A helical glutamine, hydrogen-bonded to the nanobody's backbone in both CDR1 and CDR3, is the most distinctive residue of this site. It belongs to the target, a DNA-packaging protein from Anaerococcus, possibly just one domain of it. Every structure and outcome here reflects a computed view of the interface, with nothing measured at the bench.

Target sequence: MKNAEKIDSLTTLVKQREGILNSVQDEYIKAIVEGVIKELEKQHGISVNLDDMDIFMLIVDMASFRYSNRDSIEGFPKHLEYRLRNFYINKSNDIEGE

Starting nanobody: DVQLVESGGGLVQPGGSLRLSCAASESVFSGYAMAWYRQGPGEQRELVAVIIVNGETKYADSVKGRFTISRDNAKNMVYLLMSNLRPEDTAVYYCNRFYSEPWGQGTQVTVSS

Predicted structure:
């Protein structure tokens, strides 16, 4: 429920990055955003906290890349791979406080 | 041609407060997330705060709890309320549309005794 507003915010920022001014593709972009979040959790083992600006902005950048390259099988560009790798290393060093 | 005018900077003692203002044209501001960035001496420009059109805000860890970004959609204004300022906050502060390249002149904030 509360995550739905944050997903909408992520979708809005992807649209802004891509220069999209209408809502025609909102559900498609939202699905890409949700897929990126699942990728971070399942494939990279990152606990996604949408209040964390670094992870929030990383999701926007990854989703924007996926949107722009939606018919491509290419991986992420190197600058995104470096940010993801550095973020993973930094976050995985955190002591679990639960 | 995008116009952004930052103001409100100045010299302040550690622990002090300042309120920065950003006047933007409607074409830059309306419908867009806006952000404050800063660039210290010899440093890269870094993102400080973002405010989305729905009012949601995000902050860099270094300023969280001390800085507040806000917007006035009727006036096309963005603000940064800075409190409990530290020498490390010394920088030129820039306002811009998030993911935008045209930069204004910025406004200098200096935190020093």
């Amino acid at each position: 429920m509360k995550n739905a507003e944050k997903i909408d915010s992520l979708t809005t920022l992807v649209k802004q990055r891509e220069g999209i001014l209408n809502s025609v593709q909102d559900e498609y972009i939202k699905a890409i955003v949700e897929g990126v979040i699942k990728e971070l959790e399942k494939q990279h083992g990152i606990s996604v906290n949408l209040d964390d600006m670094d992870i929030f902005m990383l999701i926007v950048d990854m989703a924007s890349f996926r949107y722009s390259n939606r018919d491509s099988i290419e991986g992420f560009p190197k600058h995104l791979e470096y940010r993801l790798r550095n973020f993973y290393i930094n976050k995985s060093n955190d002591i679990e406080g639960e | 041609d995008v116009q952004l005018v930052e103001s409100g900077g100045g010299l302040v003692q550690p622990g002090g407060s300042l309120r920065l203002s950003c006047a933007a044209s409607e074409s830059v501001f309306s419908g867009y997330a806006m952000a404050w960035y800063r660039q210290g001496p010899g440093e890269q420009r870094e993102l400080v705060a973002v405010i989305i059109v729905n009012g949601e805000t995000k902050y860099a860890d270094s300023v969280k709890g001390r800085f507040t970004i806000s917007r006035d959609n009727a006036k096309n204004m963005v603000y940064l309320l800075m409190s409990n300022l530290r020498p490390e906050d010394t920088a030129v502060y820039y306002c811009n549309r998030f993911y935008s390249e045209p930069w204004g002149q910025g406004t200098q904030v200096t935190v020093s005794s």

Numbering runs sequentially along each chain, with no antibody scheme, which makes that glutamine target Q16. All mutations are in the binder, and each is made on the best design so far.

The first design is A33->D in CDR1, where the alanine's backbone hydrogen-bonds to target Q16. The predicted verdict is destabilizing for binding. No reliable pose emerges, so it is only an inference that a carboxylate fits poorly this close to the target helix.

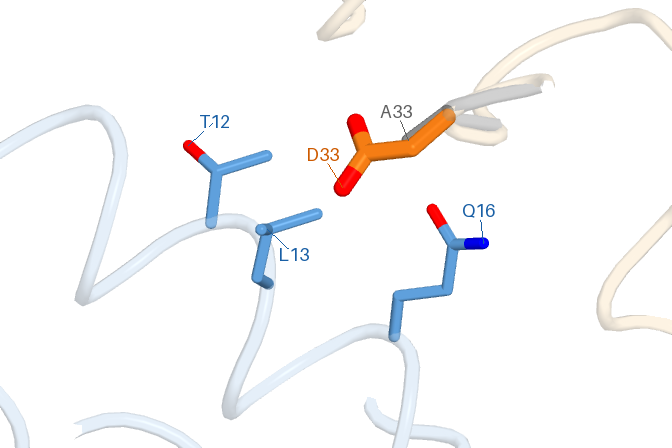
A33->D is laid onto the earlier pose near target T12, L13 and Q16, with the old side chain gray, the new one orange and target residues blue. Each close-up shows one of several predicted models, with close polar atoms joined by dashes; some don't hold up in repeat predictions, and the text doesn't count them.

Next door, Y32->R replaces a tyrosine that rests against target Q16. This binder is predicted to be looser than the best design so far. Its placement is uncertain, and a flexible, charged chain may be a poor substitute for a flat ring.

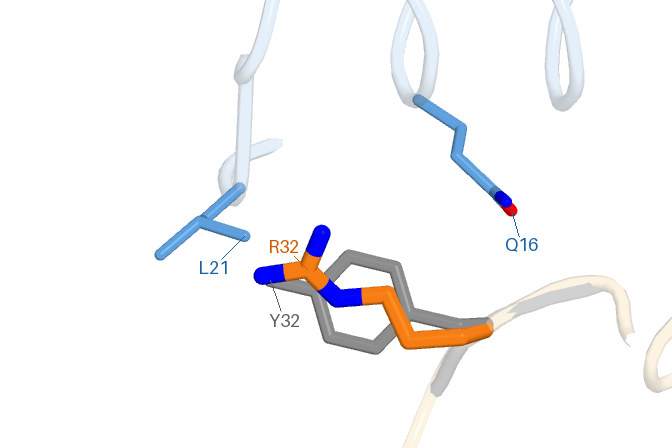
Y32->R is laid onto the earlier pose beside target Q16 and L21.

In CDR3, Y99->L changes a tyrosine that lies against target R17 and V60 and hydrogen-bonds to target D61. The prediction amounts to a setback. There is no dependable pose to inspect, but leucine lacks both the ring and the hydroxyl, and either loss could matter.

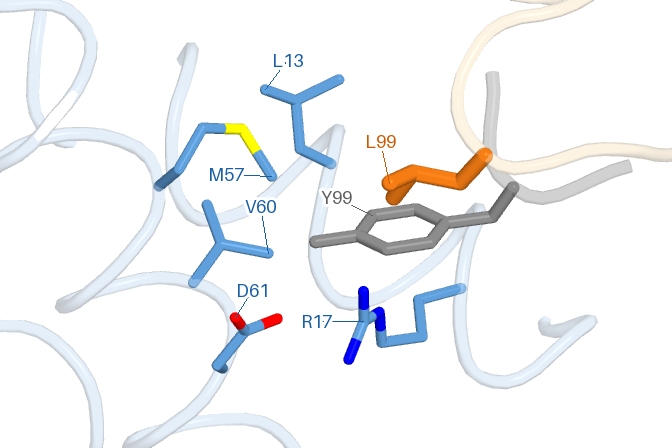
Y99->L is shown with target L13, R17, M57, V60 and D61.

K58->F alters a CDR2 lysine that touches target M53 and F56, hydrogen-bonds to the backbone of target L50, and sits near the like charge of target K6. The computed verdict is neutral for binding, so the lysine stays. The ring meets target K6 and F56, while binder I52 loses target F56 and binder N54 loses its hydrogen bond to target S9. Those losses may offset the relief from charge repulsion.

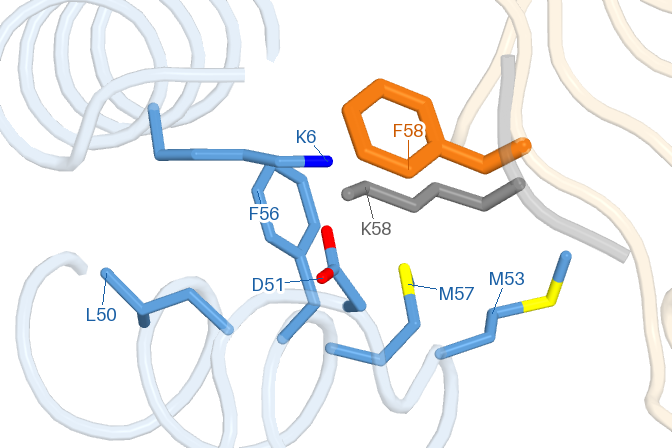
K58->F is shown with target K6, L50, M53 and F56.

Also in CDR2, E56->T replaces a glutamate that forms a salt bridge with target K6 and a hydrogen bond with target S9. Binding is expected to be looser than in the best design so far. The complex is not modelled with confidence; perhaps threonine is too short to reach the target usefully.

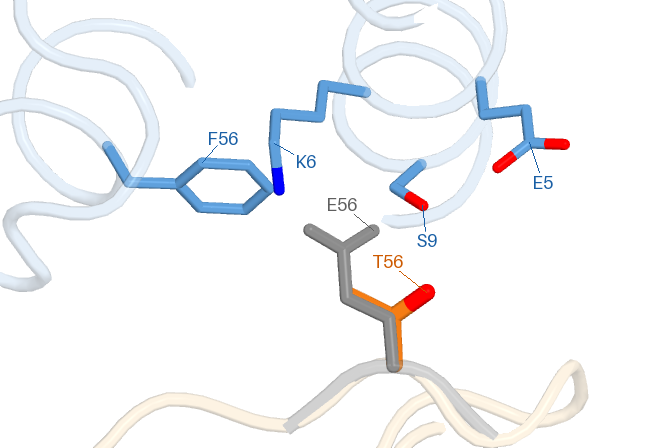
E56->T is laid onto the earlier pose near target E5, K6, S9 and F56.

Y32->H puts a different ring in place of the tyrosine leaning on target Q16. In short, it is a predicted setback. No trustworthy pose results, and the smaller, more polar imidazole may not supply the packing surface that tyrosine does.

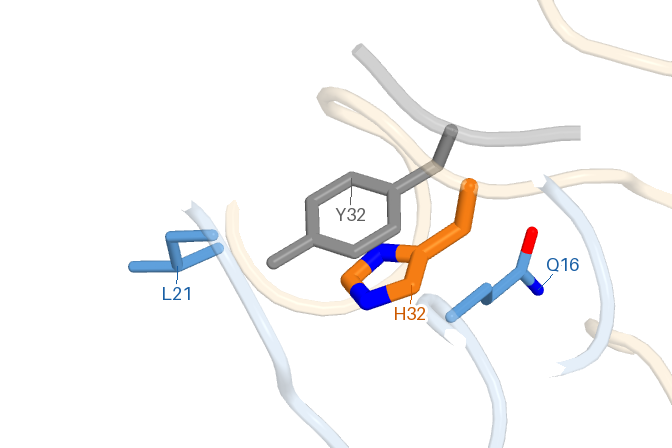
Y32->H appears beside target Q16 and L21.

K58->L returns to the lysine that sits near target K6 and contacts target L50, M53 and F56. The mutation is predicted to stabilize binding and is carried forward. Leucine nestles against target D51, M53 and F56, although the backbone hydrogen bond goes and binder I52 loses touch with target F56. It probably helps by keeping the hydrophobic contact without the repulsion. Phenylalanine also removes the charge but brings no gain, so shape seems to count too.

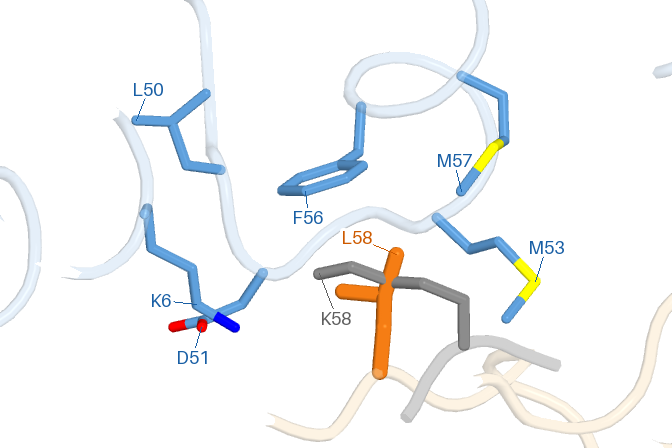
K58->L is shown with target K6, D51, M53 and F56.

Y32->F removes just the hydroxyl from the ring against target Q16. Predicted binding is on par with the best design so far, and the tyrosine stays. Phenylalanine keeps the same contact. Taken with arginine and histidine, this suggests that the six-membered ring matters and the hydroxyl is dispensable.

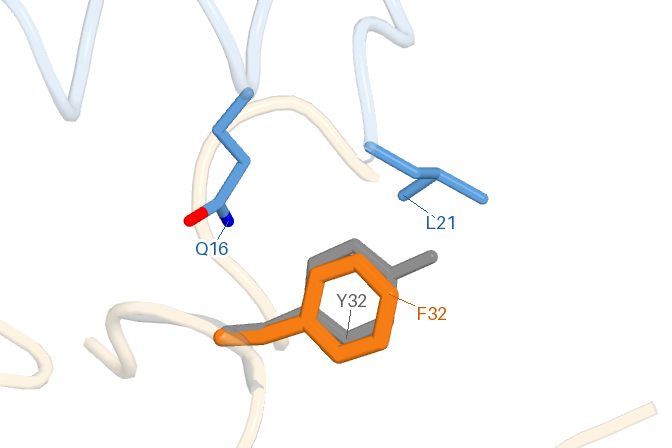
Y32->F appears beside target Q16 and L21.

E56->Q neutralizes the glutamate, which in the current design touches and salt-bridges target K6 but also lies near the negative target E5. The change is computed to be neutral and is not kept. Glutamine contacts target E5 and hydrogen-bonds to target S9. Giving up an attraction and a repulsion together, while adding a polar contact, plausibly comes out even.

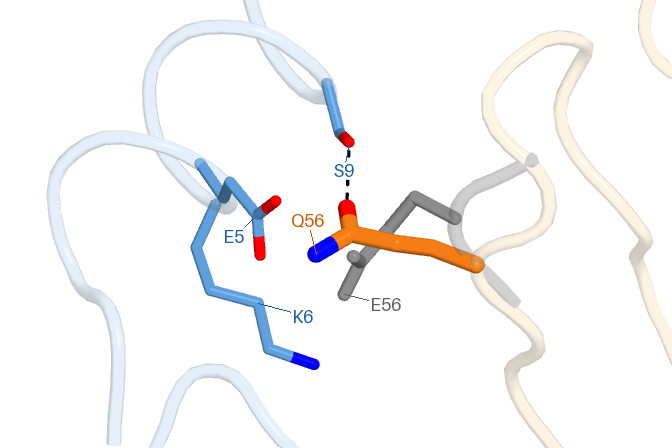
E56->Q is shown with target E5, K6 and S9.

A33->E lengthens and charges the residue whose backbone bonds to target Q16. The predicted verdict is strongly destabilizing for binding. As with aspartate, the nanobody finds no convincing placement, possibly because there is little room to fit or hydrate an acid here.

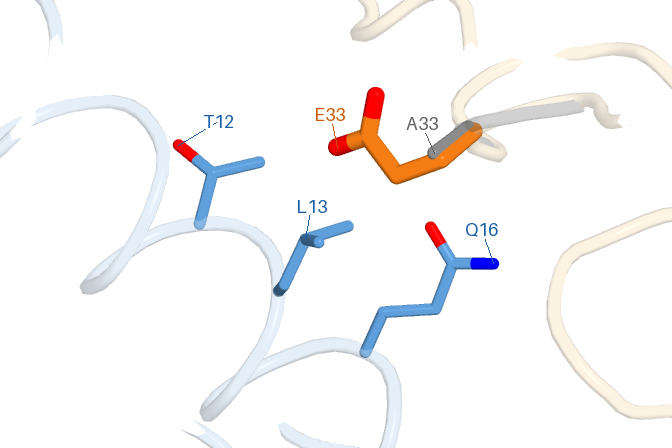
A33->E is laid onto the earlier pose near target T12, L13 and Q16.

In CDR3, F98->Q replaces a phenylalanine whose ring lies on target L13 and M57 and whose backbone bonds to target Q16. The binder is modelled as looser than the best design so far. Glutamine only grazes target L13, Q16, R17 and M57, suggesting that a polar amide suits this greasy patch poorly. A like-charge approach between binder D61 and target D52 also disappears, without rescuing the design.

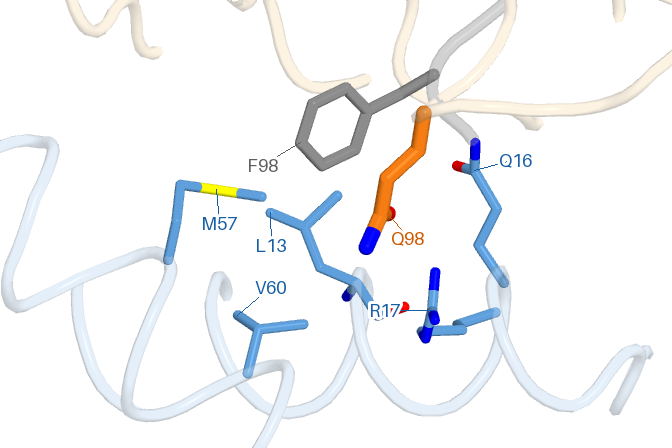
F98->Q is shown with target L13, Q16, R17 and M57.

A33->H swaps a ring for the methyl group beside the backbone bond to target Q16. This comes out as a predicted setback. The pose is again uncertain, but histidine is mostly uncharged, so negative charge alone is unlikely to explain this position. All three replacements are larger and more polar than alanine.

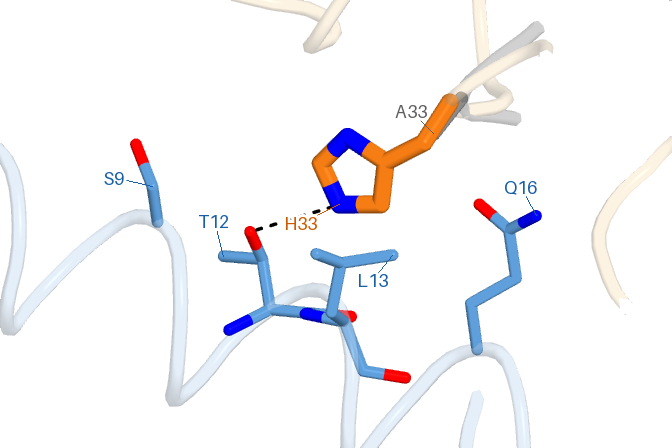
A33->H appears with target S9, T12, L13 and Q16.

L58->R puts a positive charge where leucine contacts target D51, M53 and F56. The computed effect on binding is destabilizing. With no reliable pose, the cause is a guess, though renewed repulsion from target K6 would fit leucine's advantage over lysine as well.

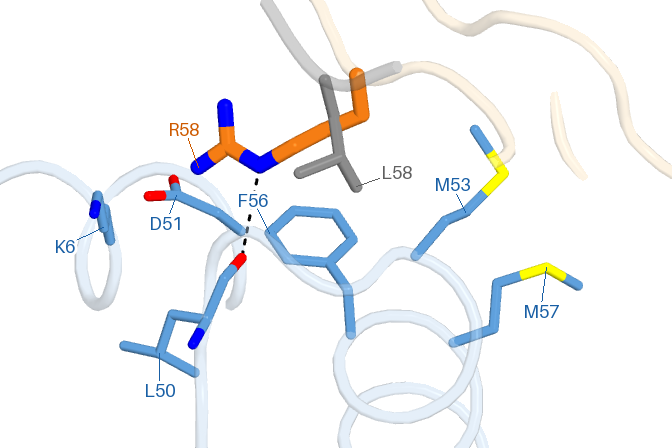
L58->R is shown with target K6, D51, M53 and F56.

E56->F gives an aromatic ring to the position that salt-bridges target K6 and sits near target E5. This binder is predicted to be tighter than the best design so far and takes its place. The ring lies against target K6, S9 and F56. Since neutralizing the charge with glutamine makes little difference, the gain probably comes from packing that now extends to the target's phenylalanine.

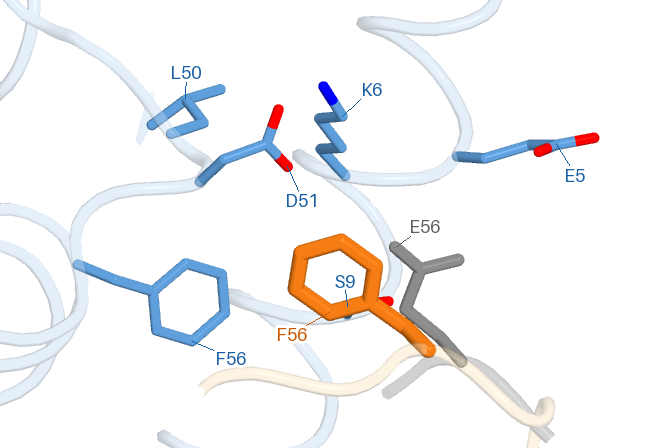
E56->F is shown with target E5, K6, S9 and F56.

F56->K then exchanges the binder's new ring, with its contacts to target K6, S9 and F56, for a long cation. The prediction is a neutral change, so phenylalanine stays. Lysine touches target M1, S9 and F56, hydrogen-bonds to the backbone of target L50 and salt-bridges target D51, while binder I52 regains target F56. Quite different chemistries apparently serve here, and both favored residues reach target F56.

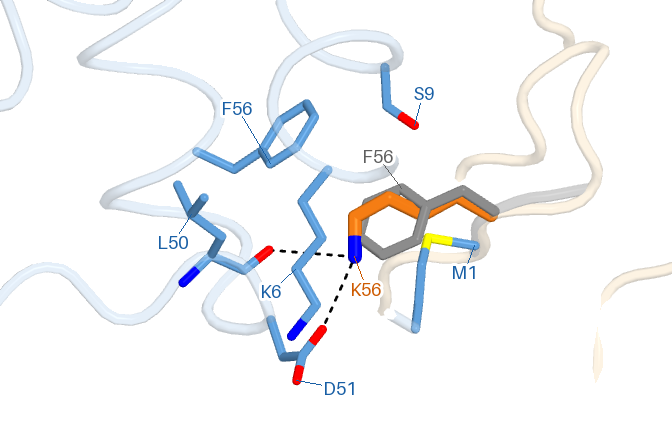
Binder F56->K is shown with target M1, S9, L50, D51 and F56.

Y59->G strips the side chain from a CDR2 residue that only brushes target M53. It is modelled as neutral for binding and is not carried forward. Glycine is just as marginal a neighbor of that methionine, so the ring seems to add little to the interface.

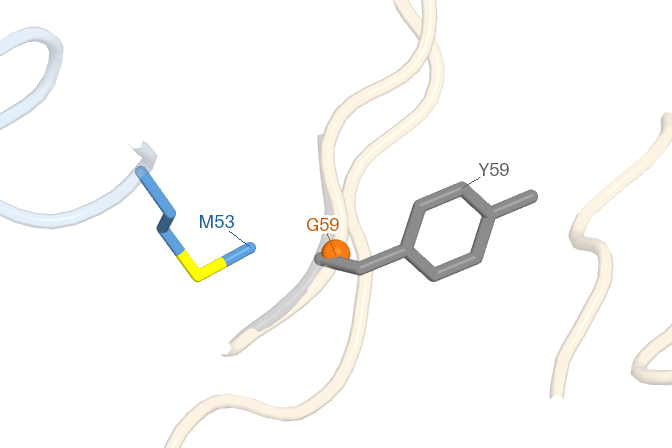
Y59->G appears near target M53.

F98->V shrinks the CDR3 side chain that covers target L13 and M57, next to its backbone bond with target Q16. Predicted binding is far tighter, and this becomes the best design so far. Valine keeps target L13 and the backbone bond but gives up target M57, and binder I52 also comes off target L13. The contacts alone do not explain so large a gain. A compact, beta-branched residue might support the backbone geometry while staying hydrophobic, as glutamine does not.

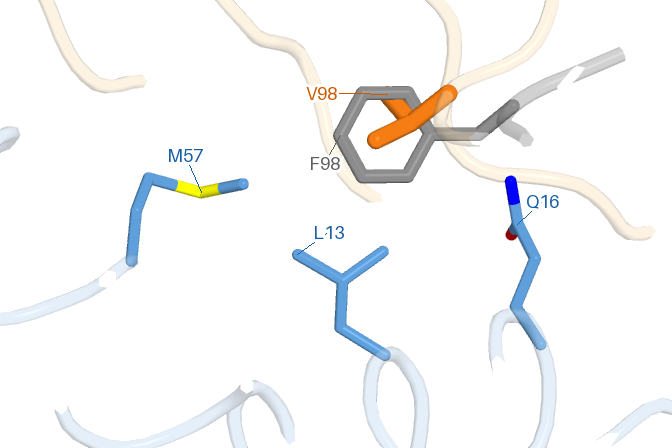
F98->V is shown with target L13, Q16 and M57.

I52->V trims a CDR2 isoleucine that now rests on target S9. Overall it is a neutral change in the prediction, and isoleucine stays. Valine contacts target S9, T12 and L13, binder A33 picks up target L13, and binder D61 forms a salt bridge with target K91. Added contacts evidently need not mean better predicted binding.

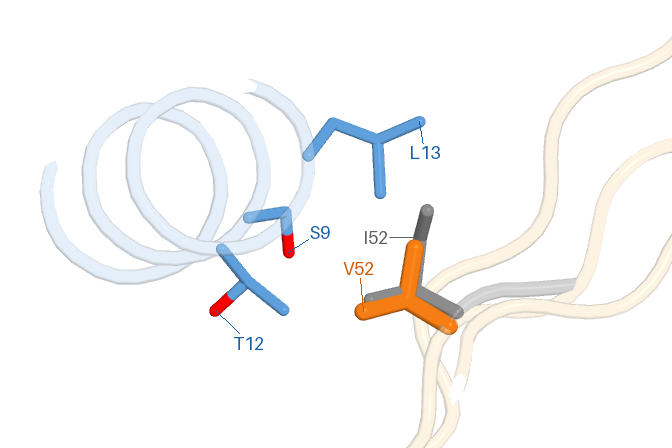
I52->V is shown with target S9, T12 and L13.

V53->W enlarges a CDR2 residue that just skims target T12. The computed verdict is neutral for binding, and valine is retained. Tryptophan makes no consistent contact with the target, so its bulk probably lies outside the interface.

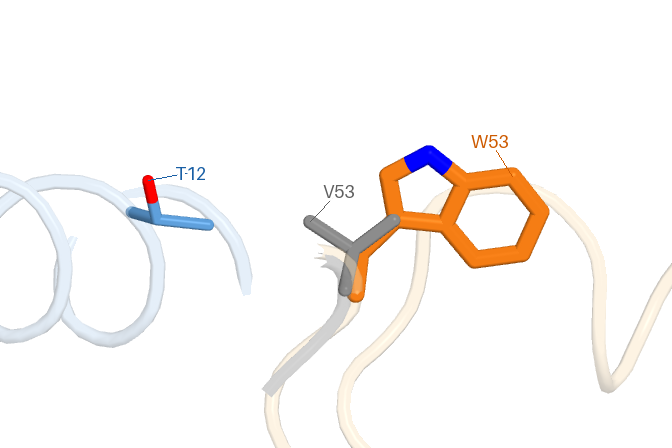
V53->W appears near target T12.

The best design overall is K58->L/E56->F/F98->V, which has a confidently modelled interface and is predicted to bind far better than the starting nanobody.

Final sequence: DVQLVESGGGLVQPGGSLRLSCAASESVFSGYAMAWYRQGPGEQRELVAVIIVNGFTLYADSVKGRFTISRDNAKNMVYLLMSNLRPEDTAVYYCNRVYSEPWGQGTQVTVSS

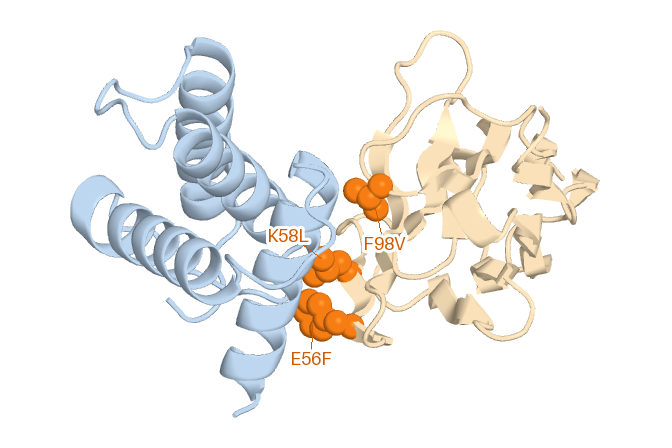
The whole final complex has the target in pale blue and the binder in pale orange, with side chains that differ from the start as orange spheres.

Around target Q16, the predictions favor backbone hydrogen bonds from a small A33 and a compact, hydrophobic V98, with tyrosine or phenylalanine alongside at binder position 32. They also favor keeping binder Y99, which lies against target L13, R17 and V60 and hydrogen-bonds to target D61. In CDR2, they prefer leucine at 58 against target M53 and F56, and a side chain at 56 that reaches target F56, whether phenylalanine or lysine. Binder L47 on target M53 and M57, and binder N54 bonded to target S9, also contribute contacts, though neither is varied here.

The predictions argue against larger polar residues at binder position 33, arginine or histidine at 32, threonine at 56, arginine at 58, glutamine at 98 and leucine at 99. The mutations tried at 52, 53 and 59 make little difference. Mostly, the modelled site rewards well-fitted hydrophobic side chains at 56, 58 and 98, with the backbone bonds to target Q16 left intact.